# Fitting a nanobody to a phage tail assembly chaperone

A helical surface that mixes leucines and methionines with glutamates poses a chemical problem: a binder has to cover the greasy side chains without stranding the charged ones. The site studied here, on phage tail assembly chaperone G from Clostridium cadaveris, is such a surface. All structures were modelled, and each verdict on binding is a prediction from those models rather than a measurement.

Target sequence: MKITINNKEYKSVKMTRKYYKIYMEAFKQLENKEMYEDDDLDLMIKILVKLYDNNFTEDDINNELSVYEIVYNFMMLQENELLELNKKIEKAQKAFQKSKQ

Starting nanobody: QVQLQQSGGGLVQAGGSLRLSCAASGRTLIIPAMGWFRQAPGKEREFVGGIYHRSGETTYADSVRGRFTISRDDAKATVYLQMNSLKPEDTAVYYCATITRIGPLLGSSNYGIWGQGTQVTVSS

Structure prediction before any mutation:
């Protein structure tokens, strides 16, 4: 994943099992909320800093990103992993169907 | 609690078309992926298709590929399922859902928030 803060681009860490656990514990607290409160945004910001290897600070996010951008970048942290997993599943299913022909 | 509100179902003749809508309240549209599922009487819930939020990529079950199309309107926080060339075997309750963990999109257990369901009936 990539995030832009103050015209500089950063890349998120590899989503290892360690980082996935940290992210999913936060995501589960937030997934059912209709409205995000300040404590929810604080949690998202802390996770963003950690999943970008502390290459920027909470203050950088608080001063440079909108509330929408905070929520968007938090929610999208896992999309690449989800997409890659499902592409591999589809490729395996296609290969299996071809081997049966 | 976040809710997905579904609409657009009904009765249609074989060969006809319907468009289902799934509108999110709050921030649920900002999620990695959404899926469509259907459940016919006496059958297990089956995957119909899904859409990824950032990339906009779509995927479909083989039984509906080429006939069904998933699209999104970000301004309305709404995901659509356009169903064309409908067949009697498409008769089912259709559900939209949001993914809540990394896993196969076809796996209904990977989804945490579900719409209330919309009946689609295709007459022969």
């Amino acid at each position: 994943m990539k995030i832009t803060i103050n015209n500089k681009e950063y890349k998120s860490v590899k989503m290892t099992r360690k980082y996935y656990k940290i992210y999913m514990e936060a995501f589960k607290q937030l997934e059912n909320k209709e409205m995000y409160e300040d404590d929810d945004l604080d949690l998202m910001i802390k996770i963003l800093v950690k999943l970008y290897d502390n290459n920027f600070t909470e203050d950088d996010i608080n001063n440079e990103l909108s509330v929408y951008e905070i929520v968007y970048n938090f929610m999208m942290l896992q999309e690449n992993e989800l997409l890659e997993l499902n592409k591999k599943i589809e490729k395996a299913q296609k290969a299996f169907q071809k081997s049966k022909q | 609690q976040v809710q997905l509100q579904q609409s657009g179902g009904g009765l249609v003749q074989a060969g006809g078309s319907l468009r289902l809508s799934c509108a999110a309240s709050g921030r649920t549209l900002i999620i990695p992926a959404m899926g469509w599922f259907r459940q016919a009487p006496g059958k297990e819930r089956e995957f119909v298709g899904g859409i990824y939020h950032r990339s906009g990529e779509t995927t479909y079950a083989d039984s509906v590929r080429g006939r069904f199309t998933i699209s999104r309107d970000d301004a309305k926080a709404t995901v659509y399922l356009q169903m064309n060339s409908l067949k009697p075997e498409d008769t089912a309750v259709y559900y939209c859902a949001t993914i809540t963990r990394i896993g196969p999109l076809l796996g209904s257990s990977n989804y945490g928030i579900w719409g209330q369901g919309t009946q689609v009936t295709v007459s022969s």

Numbering runs sequentially along each chain, not by an antibody scheme. Mutations were always made in the nanobody, and each variant was compared with the template, the best design up to that point.

## 1. R54→K/I113→Y

R54 in CDR2 lay against target M1 and shared a backbone hydrogen bond with E79, while I113 in CDR3 grazed target E31 and N32. Predicted affinity fell. The variant could not be placed reliably, so the cause remained unclear.

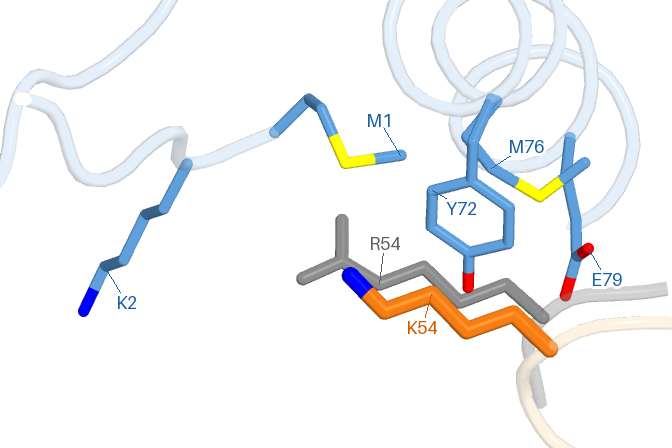
R54→K, with the old side chain in gray, the new one in orange, and target residues including M1 and E79 in blue. In every panel, a dashed line is a polar contact in that particular model; the text goes by what most predictions agree on, which may be fewer bonds.

## 2. I30→N/R54→L/S55→G

I30 in CDR1 rested on target Y68, V71, Y72 and M75, and both R54 and S55 had backbone hydrogen bonds with target E79. The combination was predicted to weaken binding. No dependable pose emerged. Asparagine may have suited that hydrophobic patch poorly, or glycine may have loosened CDR2.

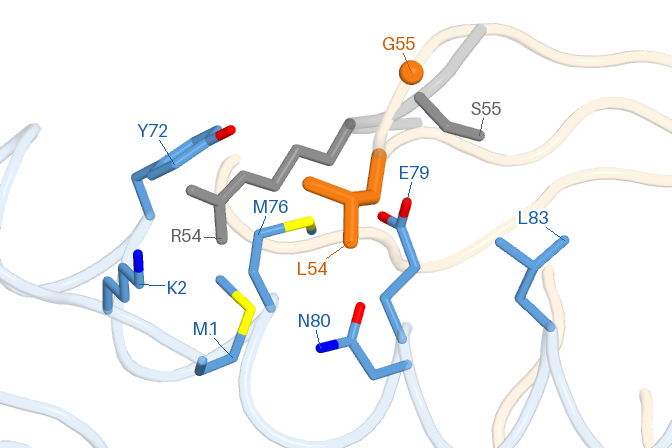
R54→L/S55→G, overlaid on the template's pose, near target M1, M76 and E79.

## 3. Y52→F/P104→I/L105→Y

Y52 in CDR2 covered target E79, L82 and L83. In CDR3, P104 met target I89, and L105 touched target L82 and N86. The result was a predicted loss, with no trustworthy geometry to explain it. Removing the hydroxyl at 52, losing proline's rigidity and enlarging residue 105 were all plausible costs.

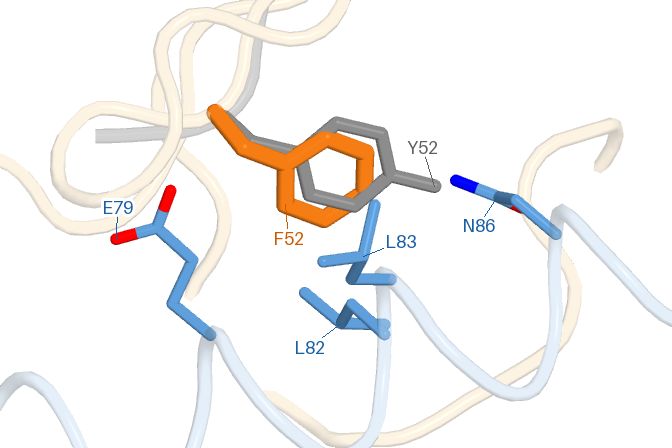
Y52→F beside target E79, L82, L83 and N86.

## 4. Y52→I/L105→H

Y52 and L105 both leaned on target L82, from different loops. Replacing them was expected to reduce affinity. The new contacts were uncertain, but a smaller, branched isoleucine and a more polar histidine might have covered that leucine less well.

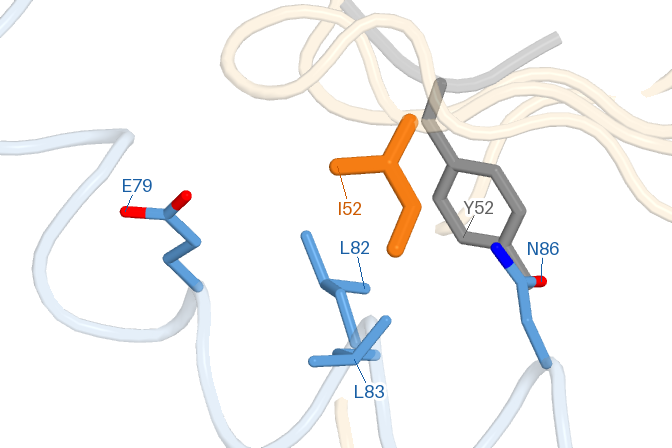
Y52→I with target E79, L82, L83 and N86.

## 5. G26→L/L105→F

G26 in CDR1 had no lasting contact with the target. L105 sat against target L82 and N86, with a backbone hydrogen bond to the latter. Predicted affinity was essentially unchanged, and the template stayed.

L26 found no steady partner either. F105 kept both interactions with target N86 but no longer rested on L82, suggesting that a nonpolar ring was tolerable here.

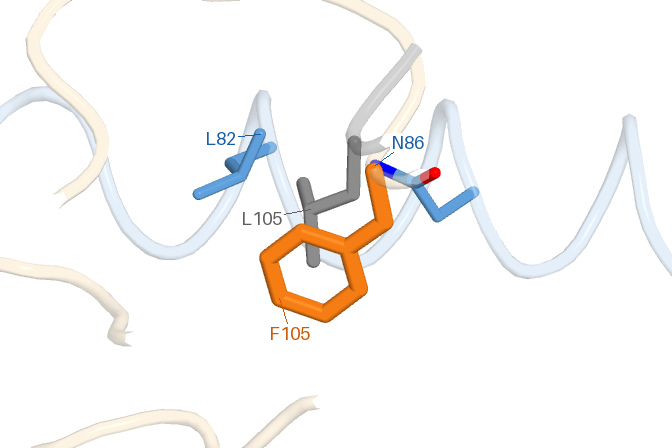
L105→F next to target L82 and N86.

## 6. I99→S/R101→Y/L105→I

Within CDR3, I99 and L105 contacted target L82, while R101 brushed target Y20, M24, Q78 and L82. Predicted affinity decreased, and the binding mode was unresolved. Serine may have removed useful hydrophobic cover, though its effect could not be separated from the others.

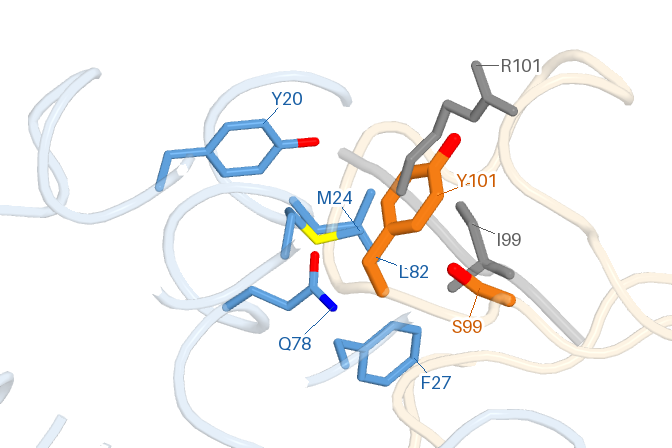
R101→Y/I99→S, overlaid on the template's pose, near target Y20, M24, Q78 and L82.

## 7. I30→G/P32→L/R54→F

In CDR1, I30 occupied the patch around target Y72 and M75, and P32 met target Q78 and E79. R54 lay against target M1. Predicted affinity rose sharply, and all three mutations entered the template.

F54 spread over target Y72, M75, M76 and E79, keeping the backbone hydrogen bond. L32 reached target L82 as well as proline's former partners, while G30 only skimmed target F27 and M75. Elsewhere, binder L29 gained contact with target Y36, and binder H53 traded contact with target M76 for a backbone hydrogen bond with E79. Shrinking residue 30 may have let the loops resettle, with residue 54 taking over part of its patch, but no mutation could be credited alone.

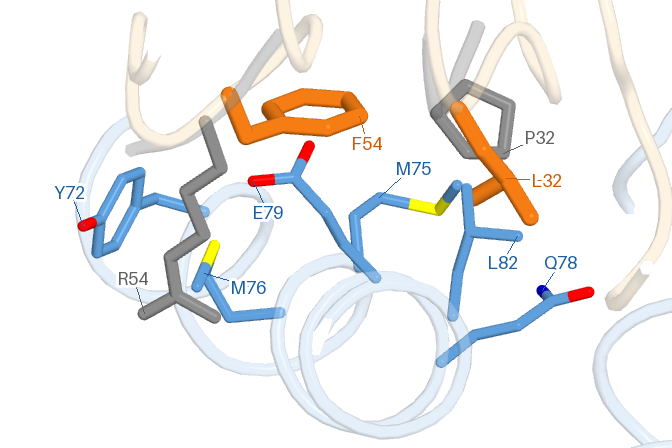
R54→F/P32→L, with the old binder overlaid on the new pose, near target Y72, M75, E79 and L82.

## 8. L32→M/L106→I

L32 lay across target Q78, E79 and L82, whereas L106 in CDR3 only just reached target Q93. Predicted affinity held level, so neither mutation was kept. Both new residues had the same partners as the old, consistent with methionine being a fair substitute for leucine at 32.

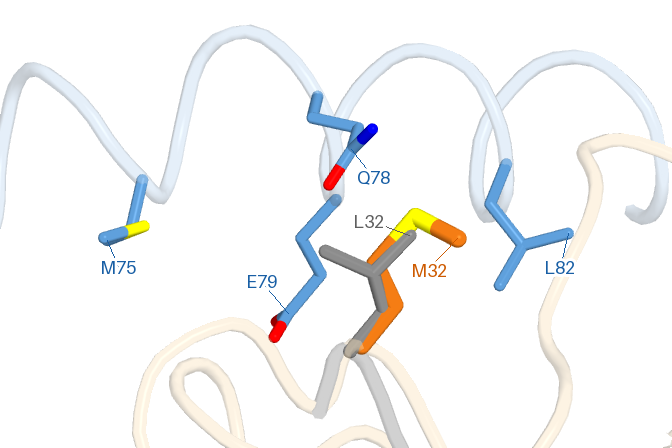
L32→M beside target M75, Q78, E79 and L82.

## 9. Y52→I/F54→P

Together, Y52 and F54 covered the target helix from Y72 to L83, and both touched its E79. A large predicted loss followed, without a credible pose. Two aromatic surfaces were gone, and proline, which lacks an amide hydrogen, may also have disrupted backbone bonding to that glutamate.

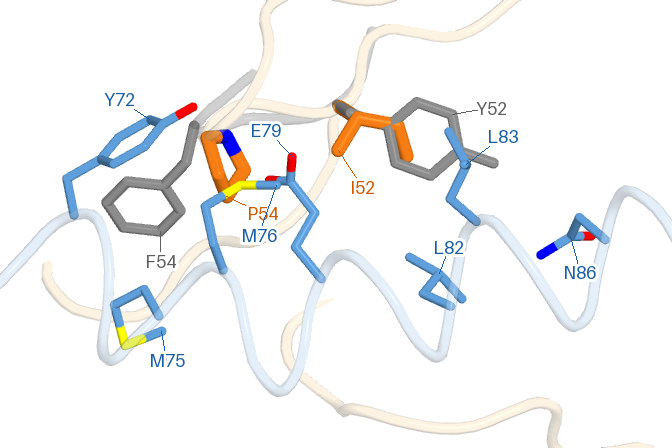
F54→P/Y52→I, overlaid on the template's pose, along target Y72, M76, E79 and L83.

## 10. A33→G/R101→L/L105→G

A33 in CDR1 and R101 made glancing contact with target L82, which L105 met more fully. These mutations were predicted to weaken binding greatly. The model settled on no clear arrangement. Stripping the side chain from 105 probably cost packing, and two new glycines could have made the loops floppier.

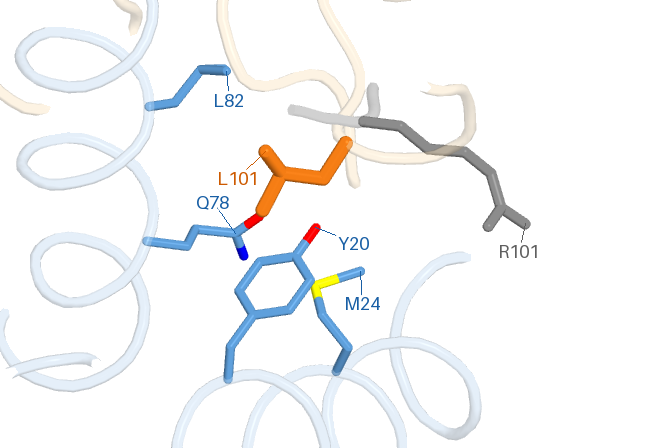
R101→L among target Y20, M24, Q78 and L82.

## 11. F54→L/T100→N

F54 covered target Y72, M75, M76 and E79, and T100 in CDR3 lightly touched target Q78. The pair was expected to enhance affinity and was carried forward.

L54 retained the same partners and the backbone hydrogen bond, and N100 remained marginal. Some contacts elsewhere even disappeared, including binder I102 with target L82, so the contacts did not explain the gain.

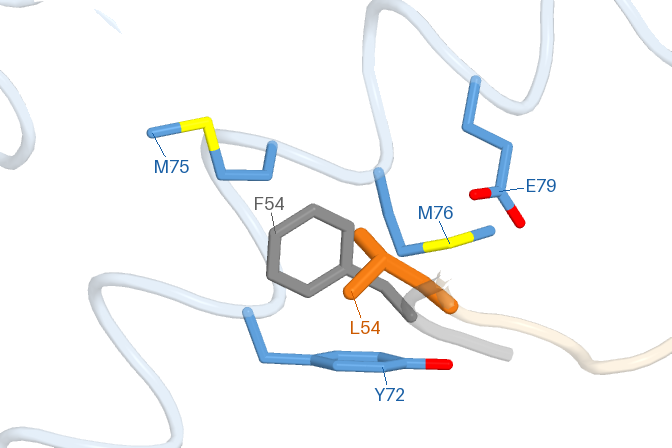
F54→L against target Y72, M75, M76 and E79.

## 12. L54→R/E57→I

L54 sat on the patch running from target Y72 to E79, and E57 in CDR2 lay against target L83. Predicted affinity increased, making this variant the template.

Arginine, the starting residue at 54, now lay along target Y72, M75 and M76 and formed a salt bridge with E79. Its hydrocarbon stem and charged tip seemed well matched to that mixed surface. I57 gave target L83 a nonpolar neighbour, and binder I102 gained contacts with target L82 and L85. Either mutation, or both, could have supplied the benefit.

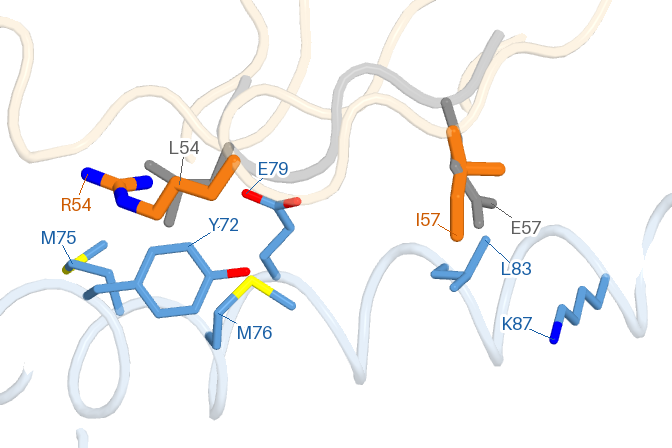
L54→R/E57→I with target Y72, M75, M76, E79 and L83.

## 13. R54→L/I57→G/P104→V

R54 held the salt bridge to target E79, I57 covered target L83, and P104 touched target I89. Predicted affinity fell steeply.

L54 kept the hydrophobic patch but lost the salt bridge, G57 made no stable contact, and V104 still reached target I89. Binder I102 also lost its packing against target L82 and L85. Since leucine at 54 had served in an earlier template, the other mutations probably contributed, perhaps by uncovering target L83.

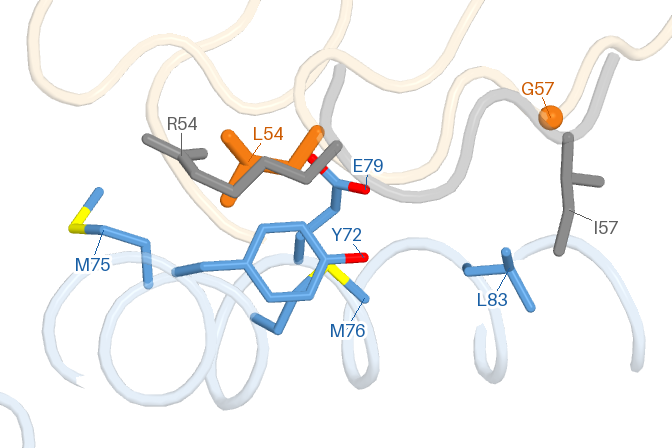
R54→L/I57→G near target Y72, M76, E79 and L83.

## 14. S55→F/L105→Y

S55 made backbone and side-chain hydrogen bonds with target E79, while L105 engaged target L82 and N86. The change was expected to reduce affinity substantially, and no reliable complex was obtained. Phenylalanine could not replace serine's hydroxyl, and either ring may have crowded the interface.

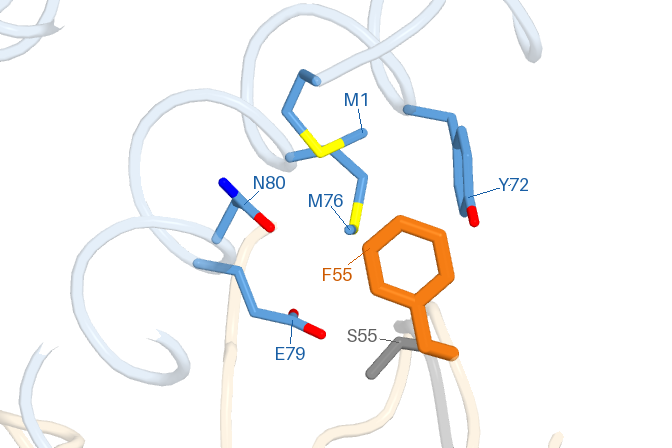
S55→F, overlaid on the template's pose, near target M76, E79 and N80.

## 15. R54→Q/S55→D

R54 and S55 both bonded to target E79. Predicted affinity decreased markedly. Although the pose was uncertain, electrostatics offered a likely reason: the glutamate lost a positive partner and would have faced a negative aspartate.

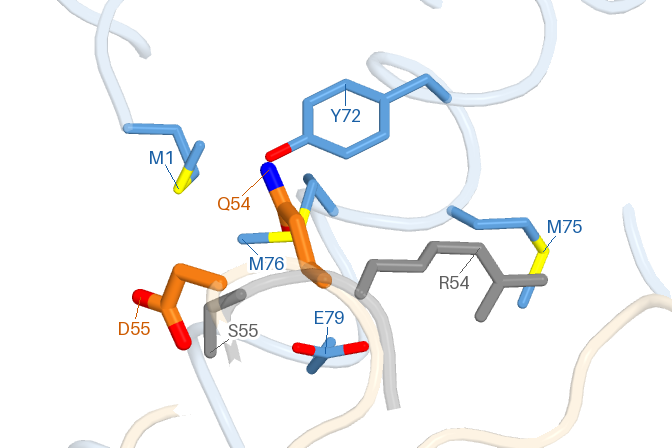
R54→Q/S55→D, overlaid on the template's pose, beside target Y72, M76 and E79.

## 16. L29→I/L32→T

L29 in CDR1 nestled among target F27, L30, Y36 and M75, and binder L32 spanned target Q78, E79 and L82. The predicted loss was large, and the new contacts could not be assigned. Both replacements branch close to the backbone and may have fitted less well than leucine, with threonine also being shorter and more polar.

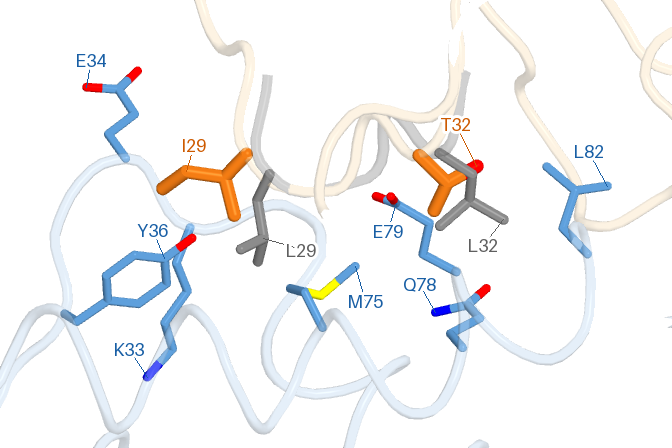
L29→I/L32→T, overlaid on the template's pose, near target Y36, M75, Q78 and L82.

## 17. L29→I/S55→I

L29 rested in the hydrophobic cluster around target F27 and Y36, and S55 hydrogen-bonded to target E79. This pairing was predicted to weaken binding severely, leaving no convincing pose. Altered shape at 29, the missing hydroxyl at 55, or both may have been responsible.

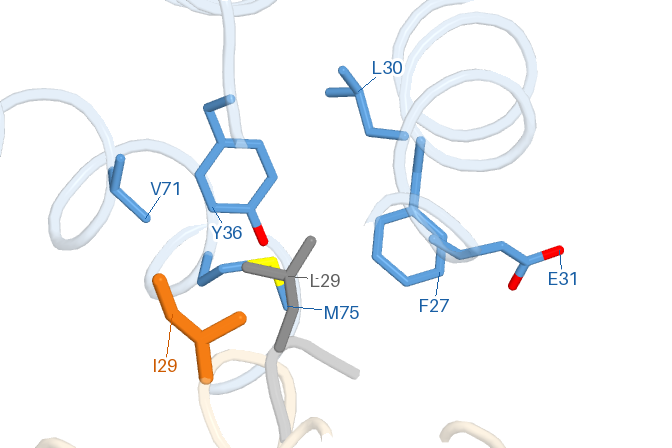
L29→I, overlaid on the template's pose, among target F27, L30, Y36 and M75.

## What this target wants from a binder

The best design came from trial 12 and differed from the start by I30→G/P32→L/E57→I/T100→N. Its predicted affinity was far higher, although confidence in the modelled interface was only moderate.

Final nanobody: QVQLQQSGGGLVQAGGSLRLSCAASGRTLGILAMGWFRQAPGKEREFVGGIYHRSGITTYADSVRGRFTISRDDAKATVYLQMNSLKPEDTAVYYCATINRIGPLLGSSNYGIWGQGTQVTVSS

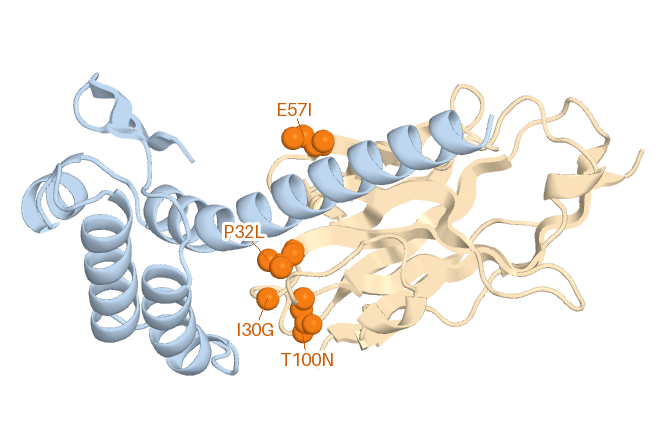
The final complex, with the target in pale blue, the binder in pale orange, and side chains that differ from the start as orange spheres.

The predictions favored hydrophobic cover along the target's helical face. Binder L32, Y52, I99, I102 and L105 surrounded target L82, while binder I57 and P104 covered target L83 and I89. Methionine at 32 and phenylalanine at 105 appeared tolerable. In CDR1, the preferred arrangement put leucine at 29 against target F27 and Y36, with glycine beside it at 30.

They also favored partners for the polar groups within that face: arginine at 54 and serine at 55 for target E79, and backbone hydrogen bonds from positions 103 and 105 to target N86. Leucine and phenylalanine also served at 54, so covering the nearby methionines seemed useful even without a charge.

The changes to avoid, judged from combined mutations, were acidic or bulky residues at 55, proline at 54, isoleucine at 29 or 52, threonine at 32, and glycine in place of the packing side chains at 57 or 105.